# Edits to a minibinder against a bacterial endonuclease

The target is a bacterial endonuclease, or possibly one domain of it: MKKLLAASLFFILFSTIADIRSVHCPLGCASLDIENNDVVFNHTYALSNNPTTKFADWVAYEVNVLNFGDSLGRDWGNDPLIDDEESLEEPDYKGAFKELKTDRGHQAPLASFAGHRSWTELNYLSNITPQKSTLNQGSWVQLESAIRDAVSFRNSLYVITGTLYSEDEKPLPQADETHKIPSAYYKVVYDIKGNSASFIFDQDLPKGAKYCEQKISNKDLNSKISYTMPNFSDSNEIMTRLGC

The starting design is a 75-residue minibinder: MNLSKTIRFVFDVPGPLTDAERAAYRQAGLDEIDAAGFSRDDFTVRVTGSEKIDEDAPGGRLYTVVVVTVKLIER

Co-folded model of the target and the binder:
Amino acid sequence: MKKLLAASLFFILFSTIADIRSVHCPLGCASLDIENNDVVFNHTYALSNNPTTKFADWVAYEVNVLNFGDSLGRDWGNDPLIDDEESLEEPDYKGAFKELKTDRGHQAPLASFAGHRSWTELNYLSNITPQKSTLNQGSWVQLESAIRDAVSFRNSLYVITGTLYSEDEKPLPQADETHKIPSAYYKVVYDIKGNSASFIFDQDLPKGAKYCEQKISNKDLNSKISYTMPNFSDSNEIMTRLGC
Amino acid sequence: MNLSKTIRFVFDVPGPLTDAERAAYRQAGLDEIDAAGFSRDDFTVRVTGSEKIDEDAPGGRLYTVVVVTVKLIER
């Protein structure tokens, strides 16, 4: 009896372990094989970290009502699963708002995980970029809120978000490591069936811009990245679900 | 194709990490190599565990933070 229970538990744990990666990107993540990138599957999100730009090329996460909770602090920290020279550290952001008008912008949003035991992972600098305050506090956060409003018990949405580099941006004024600030961001919001809505946000997007107007087709988004995404289906129903 | 240098996964498991669980996590790391279209011969898979106490649980509950590291072999 104990050996049968242990064997059954072993198969359950083995299946659960094999599927835990899929919690963040249940239809597959964006490419795991981006040249020189390290990939991290944290408790709350997965990401592919680019050691040249010093930022994640993509971050994938589930938006699940069970992870919602009360407001939390921002204790910035290094990702323990990323070598320090492959991402920026907190001192590198000194002077960023004064000189660039940027916040420490989350790729995976803290508010979506405030009730999760591992919520501090959202403040890892591997999940952070210098993001213009007008974007971060404008249509970026508005879409994140719309996603949270669109989910319910057992009816999660999933996100792959990433960084784009189509032009040179002014660097962080006090960073002593080479890096490249994103010129734009994308966000793919999808359900478990692969129905999706995709958005692109220029770094300089004005605060009053509407996220619904930032829609981009999956085809056009795929032309802007050098790696692969899962096969999603552009969906008007997902757009409507997001308040568009 | 130049591959990612390291893929790391973190899990929490109740109690100390058993030998059976360690083997299962190692197998999950091997399965990730396969799923990504890589050759297992090009990678090492290491499972590490760090025991922690959940201070918020009644009486303090032991758990293990498990890290699976899939690393490209330098050749």

The site centres on the target strand from Asp38 to Phe41. The binder's first strand runs alongside it, pairing backbone to backbone with target Val39 and Phe41. At one end, the binder's N-terminal loop meets the target loop from Leu32 to Asn37; at the other, binder Asp12 reaches target His43 and Arg117. The binder's first helix starts out against target Phe14, Ile17 and Arg21.

All the complexes here are computed models, so every outcome is a prediction rather than a measurement.

## 1. Ile7→Gln

Ile7, on the binder's first strand, rests against target Val39 and Phe41. With glutamine here, the mutant is predicted to bind far more weakly, and the starting design remains the parent. No reliable pose emerges, so there are no new contacts to read. A polar amide is probably a poor partner for these hydrophobic side chains, which cannot replace the hydrogen bonds it makes with water.

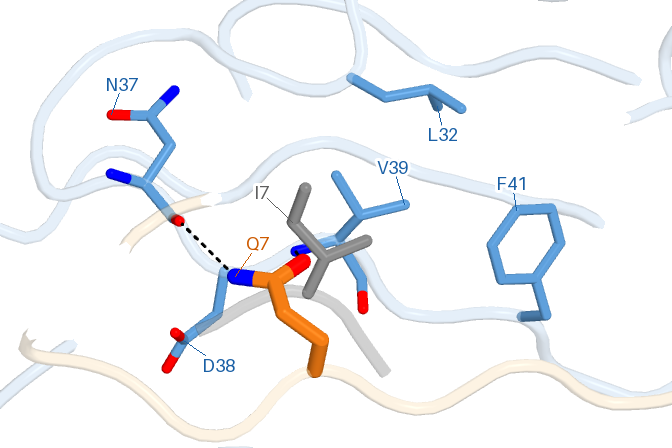
Ile7→Gln, with the old side chain in gray, the new one in orange, and target residues including Val39 and Phe41 in blue. Only one of the repeated predictions is pictured each time, with dashes for its possible hydrogen bonds; the discussion ignores those that don't recur across predictions.

## 2. Glu32→Ala

Glu32, on the binder's helix, lies against target Arg21 and forms a salt bridge with it. Cutting it back to alanine is expected to enhance affinity, and this mutant becomes the parent. Ala32 has no consistent partner, but the binder shifts: its Lys5 gains hydrogen bonds to the backbone of target Leu32, Ile34 and Asn37, while its Met1 and Ser4 lose contacts with that loop. Removing a long, charged side chain may allow a seating worth more than the salt bridge.

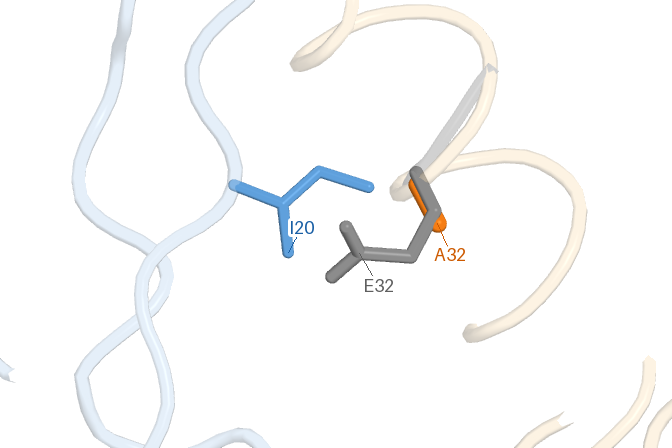
Glu32→Ala near target Ile20, with the old binder laid onto the new pose.

## 3. Tyr25→Phe

This edit removes the hydroxyl from Tyr25, a binder helix residue with no steady partner on the target in the current pose. Predicted binding is about the same, so the parent stays. Phe25 does not engage the target either, which suggests that the hydroxyl matters little here.

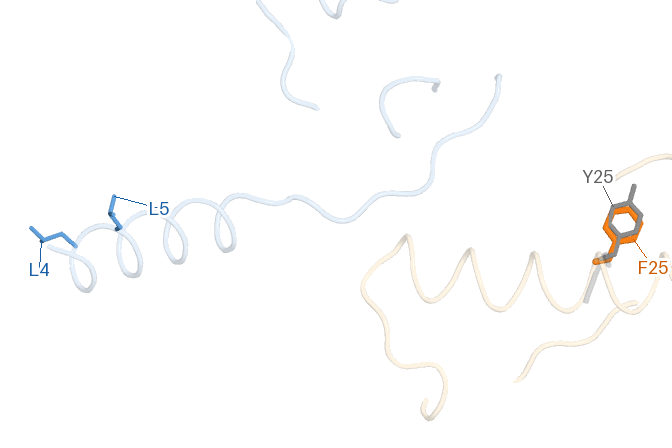
Tyr25→Phe, shown with target Leu4 and Leu5.

## 4. Ala28→Phe

One turn along the binder's helix, Ala28 also lacks a lasting contact with the target. The phenylalanine mutant is superior by the score and is carried forward. The ring finds no consistent partner in this model, so its own contacts do not explain the gain.

The pose does move. Binder Leu3 now pairs with the backbone of target Asn36, and binder Ser4 bonds to the backbone of target Leu32. Binder Lys5 trades its recently gained hydrogen bonds for contact with target Asn36. The benefit may come from this resettling.

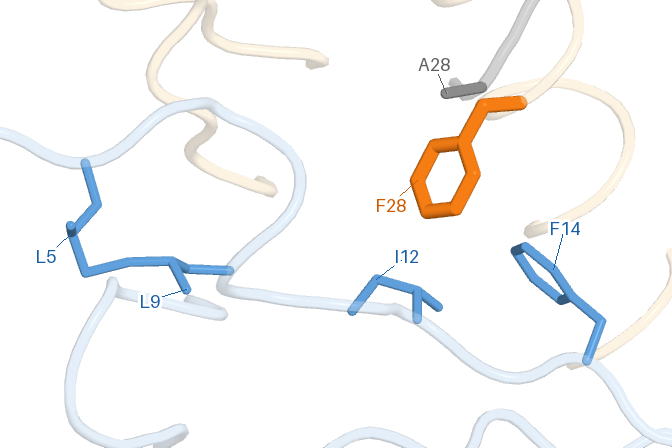
Ala28→Phe, shown with target Leu5, Leu9, Ile12 and Phe14.

## 5. Ala32→Arg

Binder Ala32 now just grazes target Ile20. Arginine in its place is expected to reduce affinity sharply, and alanine is kept. Arg32 does lie against Ile20, but the binder moves, losing the backbone bonds from its Leu3 to target Asn36 and its Ala35 to target Asp19, as well as the salt bridge from its Lys5 to target Asp38. Since glutamate also scores below alanine, the likely problem is a long, charged side chain of either sign.

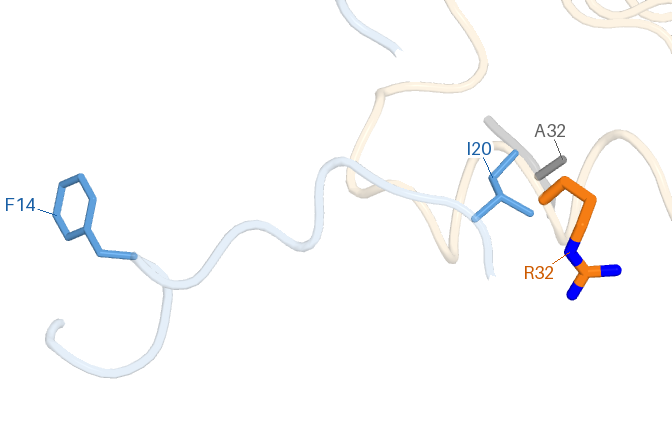
Ala32→Arg, shown with target Phe14 and Ile20.

## 6. Ile7→Val

This edit trims one carbon from binder Ile7, which sits against target Val39 and Phe41. The mutant is predicted to bind more weakly and is set aside. Val7 reaches the same residues, but the pose shifts. Binder Leu3 and Ala35 lose their backbone bonds to the target, and binder Phe38 leaves target Asp33. Valine suits a strand well, so the likelier cost is that it fills this hydrophobic space less completely.

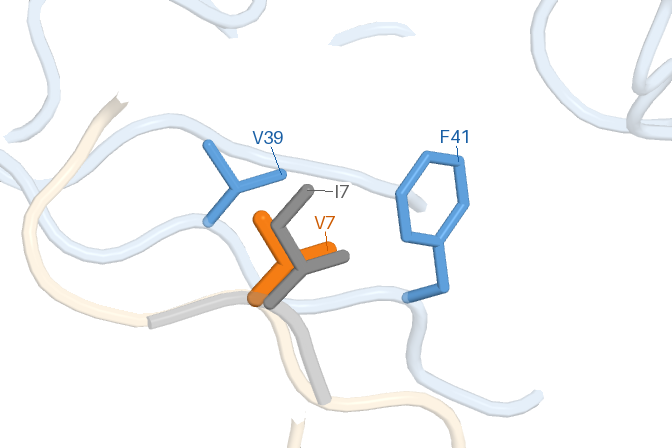
Ile7→Val beside target Val39 and Phe41.

## 7. Tyr63→Phe

Tyr63, on the binder's third strand, makes no sustained contact with the target. Swapping it for phenylalanine leaves expected affinity essentially unchanged, and the parent is retained. The new ring brushes target Arg117, apparently too lightly to matter.

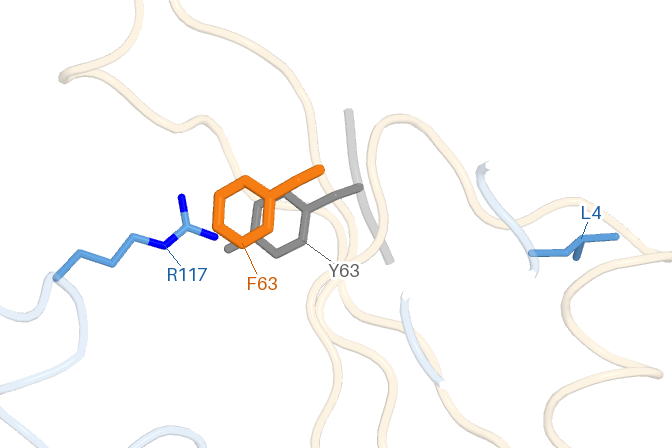
Tyr63→Phe, shown with target Leu4 and Arg117.

## 8. Arg8→His

Binder Arg8 is in the middle of the paired strand, with its backbone bonded to target Val39 and Phe41. It also leans on target Leu81 and hydrogen-bonds to that residue's backbone. The histidine mutant is predicted to bind more tightly and becomes the parent. His8 keeps all these interactions and adds contact with target Val40. A compact ring plausibly fits against Val40 and Leu81 better than a long, flexible, charged chain, while still offering a hydrogen bond.

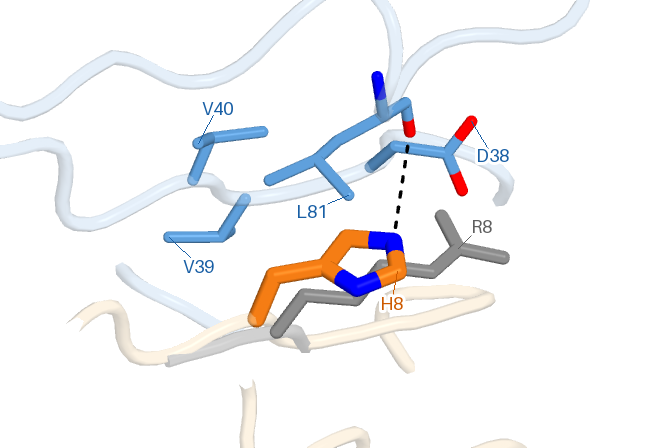
Arg8→His, shown with target Asp38, Val39, Val40 and Leu81.

## 9. Ala36→Val

Ala36, late in the binder's helix, lightly touches target Ala18 and Ile20. Valine here is level with the parent by the score and is not adopted. It makes fuller contact, with target Ile20 and Leu32. That added burial may be offset by the poorer fit of a β-branched residue in a helix.

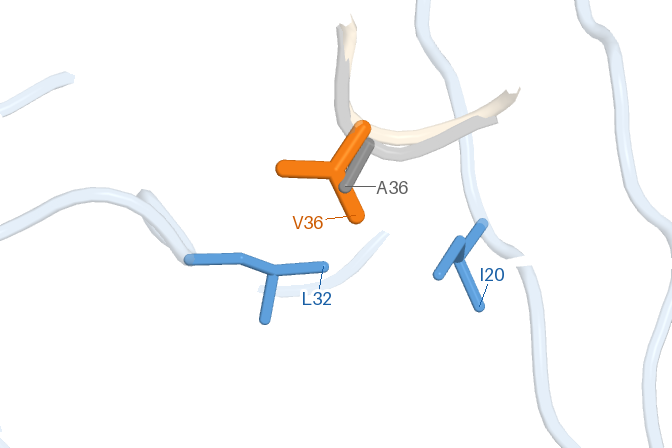
Ala36→Val beside target Ile20 and Leu32.

## 10. Ile7→Val

The same trim is now made in the parent carrying His8, where binder Ile7 still rests on target Val39 and Phe41. It is again expected to hurt, so isoleucine stays. Val7 keeps both neighbours, and binder Ser4 and Lys5 pick up contacts. However, hydrogen bonds from binder Leu3 to target Asn36 and from binder Thr6 to target Asp38 disappear, and binder Phe38 again leaves target Asp33. A loss in both backgrounds supports the idea that this spot needs isoleucine's full hydrophobic volume.

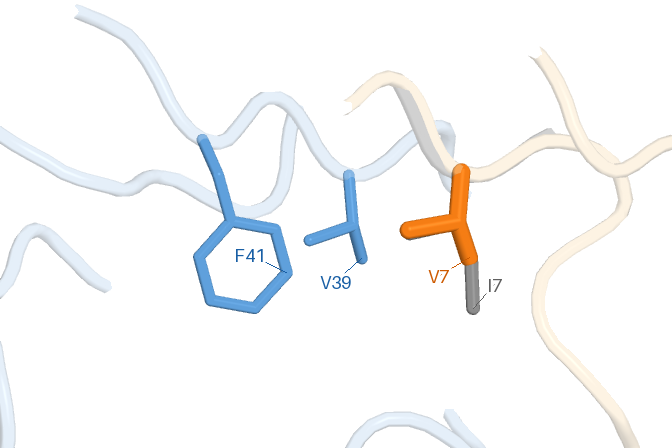
Ile7→Val, shown with target Val39 and Phe41.

## 11. Ser4→Pro

Ser4, in the binder's N-terminal loop, hydrogen-bonds to the backbone of target Leu32. Proline here is expected to help, and the edit is carried forward. Pro4 gives up that bond and skims target Leu32, Asp33, Ile34, Asn36, Asn37 and Val39. Next door, binder Lys5 switches a salt bridge from target Asp38 to Asp83 and settles against target Glu86, while binder Phe9 loses touch with target Ile20. Proline restricts the backbone, so it may hold the loop in a shape that suits this surface.

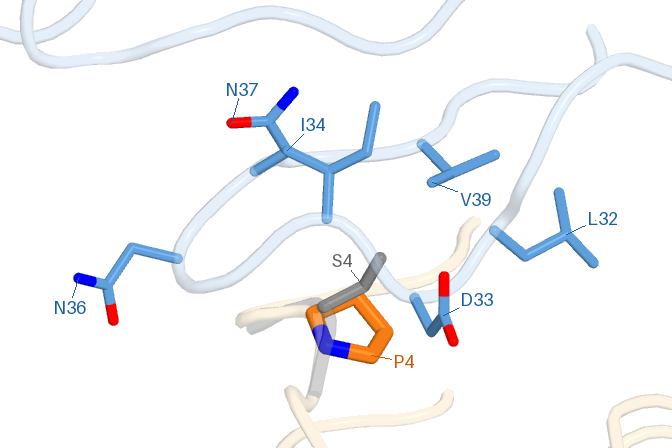
Ser4→Pro, shown with target Leu32, Asp33, Ile34, Asn36, Asn37 and Val39.

## 12. Asp31→Leu

Asp31, on the binder's helix, has only glancing contact with target Leu13 and Ser15. Leucine makes no appreciable difference to predicted binding, and the parent stands. Leu31 finds no steady partner, although binder Phe9 regains target Ile20. A hydrophobic side chain presumably earns little where the target does not cover it.

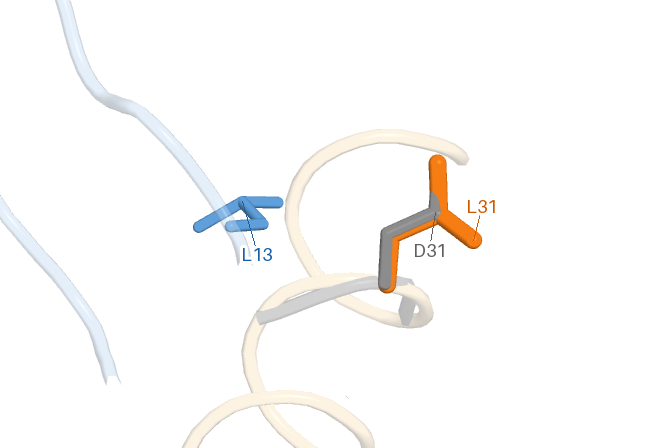
Asp31→Leu, shown with target Leu13.

## 13. Thr6→Met

Thr6 opens the binder's first strand, hydrogen-bonding to target Asp38 and pairing with the backbone of target Val39. The methionine mutant is predicted to bind about as well as the parent, which is kept. Met6 preserves the pairing and bonds to Asp38 through its own backbone. Nearby, binder Pro4 closes on target Leu32, and binder Lys5 regains its salt bridge to target Asp38 but sits less closely against target Glu86. The main chain seems to do most of the work at this position.

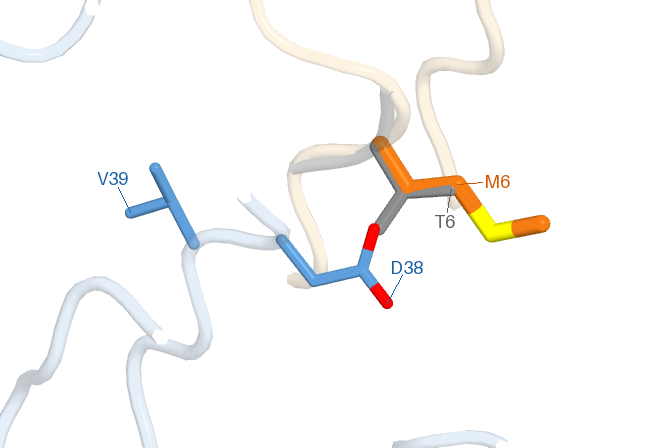
Thr6→Met beside target Asp38 and Val39.

## 14. Asn2→Gln

Asn2, near the binder's N-terminus, lies against target Glu35. Lengthening it to glutamine is expected neither to help nor to hurt, so asparagine stays. Gln2 keeps the contact and adds a hydrogen bond to Glu35. At a chain end, such a bond probably just replaces one with water.

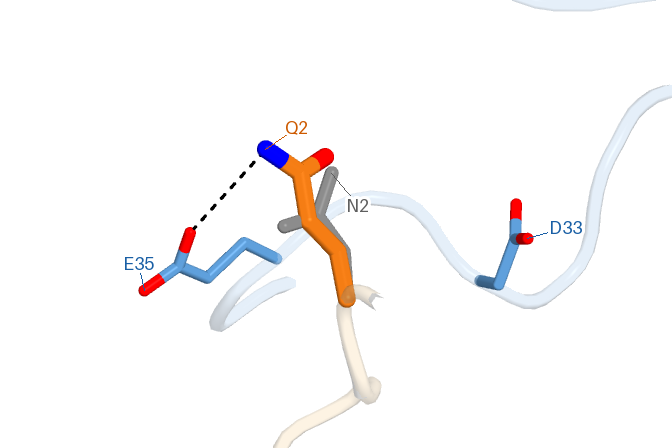
Asn2→Gln, shown with target Asp33 and Glu35.

## 15. Asn2→Phe

Here an aromatic ring replaces the amide of binder Asn2, the neighbour of target Glu35. The score again puts mutant and parent about level, and the parent is unchanged. Phe2 also rests against Glu35. With such different side chains faring alike, this position appears tolerant.

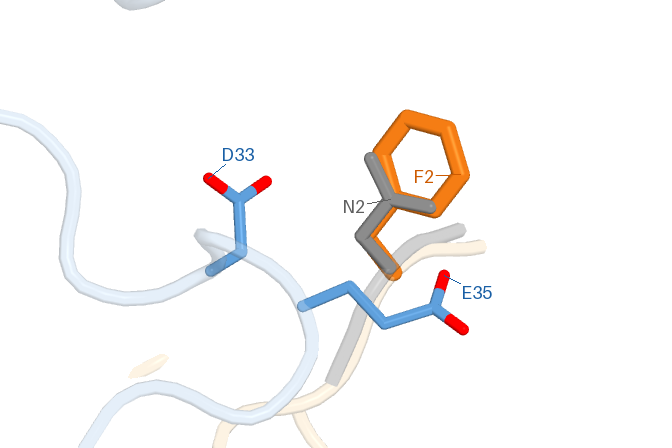
Asn2→Phe, shown with target Asp33 and Glu35.

## 16. Lys5→Gln

Lys5, in the binder's N-terminal loop, forms salt bridges with target Asp83 and Glu86, touches target Asn36 and pairs with the backbone of target Asn37. With glutamine, predicted affinity is much the same, and lysine is retained. Gln5 loses the salt bridges but keeps the Asn36 contact and the backbone bond. The charge pairs may repay little more than the cost of shedding their water.

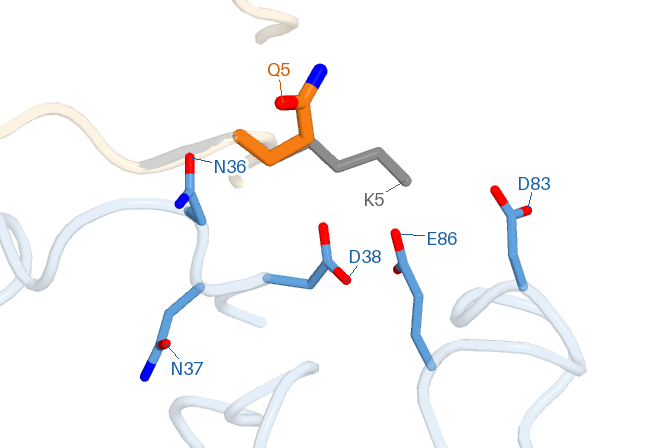
Lys5→Gln, shown with target Asn36, Asn37, Asp38, Asp83 and Glu86.

## The best design

The best design of the series is mutant 11: MNLPKTIHFVFDVPGPLTDAERAAYRQFGLDAIDAAGFSRDDFTVRVTGSEKIDEDAPGGRLYTVVVVTVKLIER

It carries Ser4→Pro, Arg8→His, Ala28→Phe and Glu32→Ala, and is predicted to bind far more tightly than the start, with a confidently modelled interface. Its helix now lies along the target's N-terminal segment, where binder Phe28 rests on target Phe11 and Leu13. That packing is not established when the ring is first introduced, so it is only a possible reason for that edit's benefit.

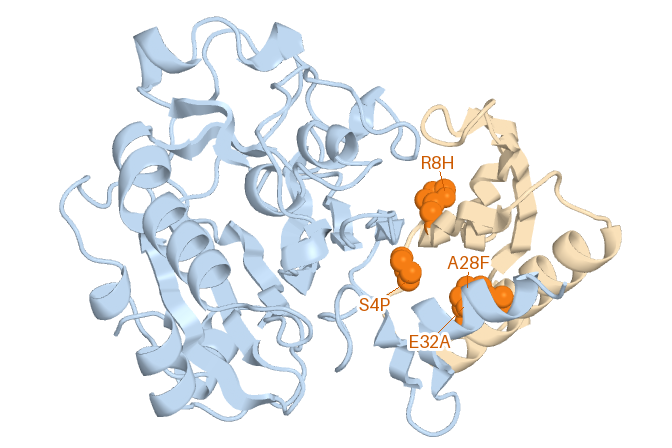
The whole final complex, with the target in pale blue, the binder in pale orange and the side chains that differ from the start as orange spheres.

## What this target wants

The predictions favor a binder strand that pairs with target Val39 and Phe41 through the backbone of binder positions 6, 8 and 10. Position 7 needs hydrophobic bulk, with isoleucine the best of those tried. At position 8, histidine is preferred to arginine against target Val40 and Leu81. Around this core, the models favor proline at binder position 4, an aromatic ring at 28 and a small, neutral side chain at 32.

The things to avoid are a smaller or polar residue at binder position 7 and a long, charged one at 32. The substitutions tried at binder positions 2, 5, 6, 25, 31, 36 and 63 change little. Predicted affinity appears to depend more on close fit along the paired strand, and on how the loop and helix sit, than on extra salt bridges or hydrogen bonds at the rim.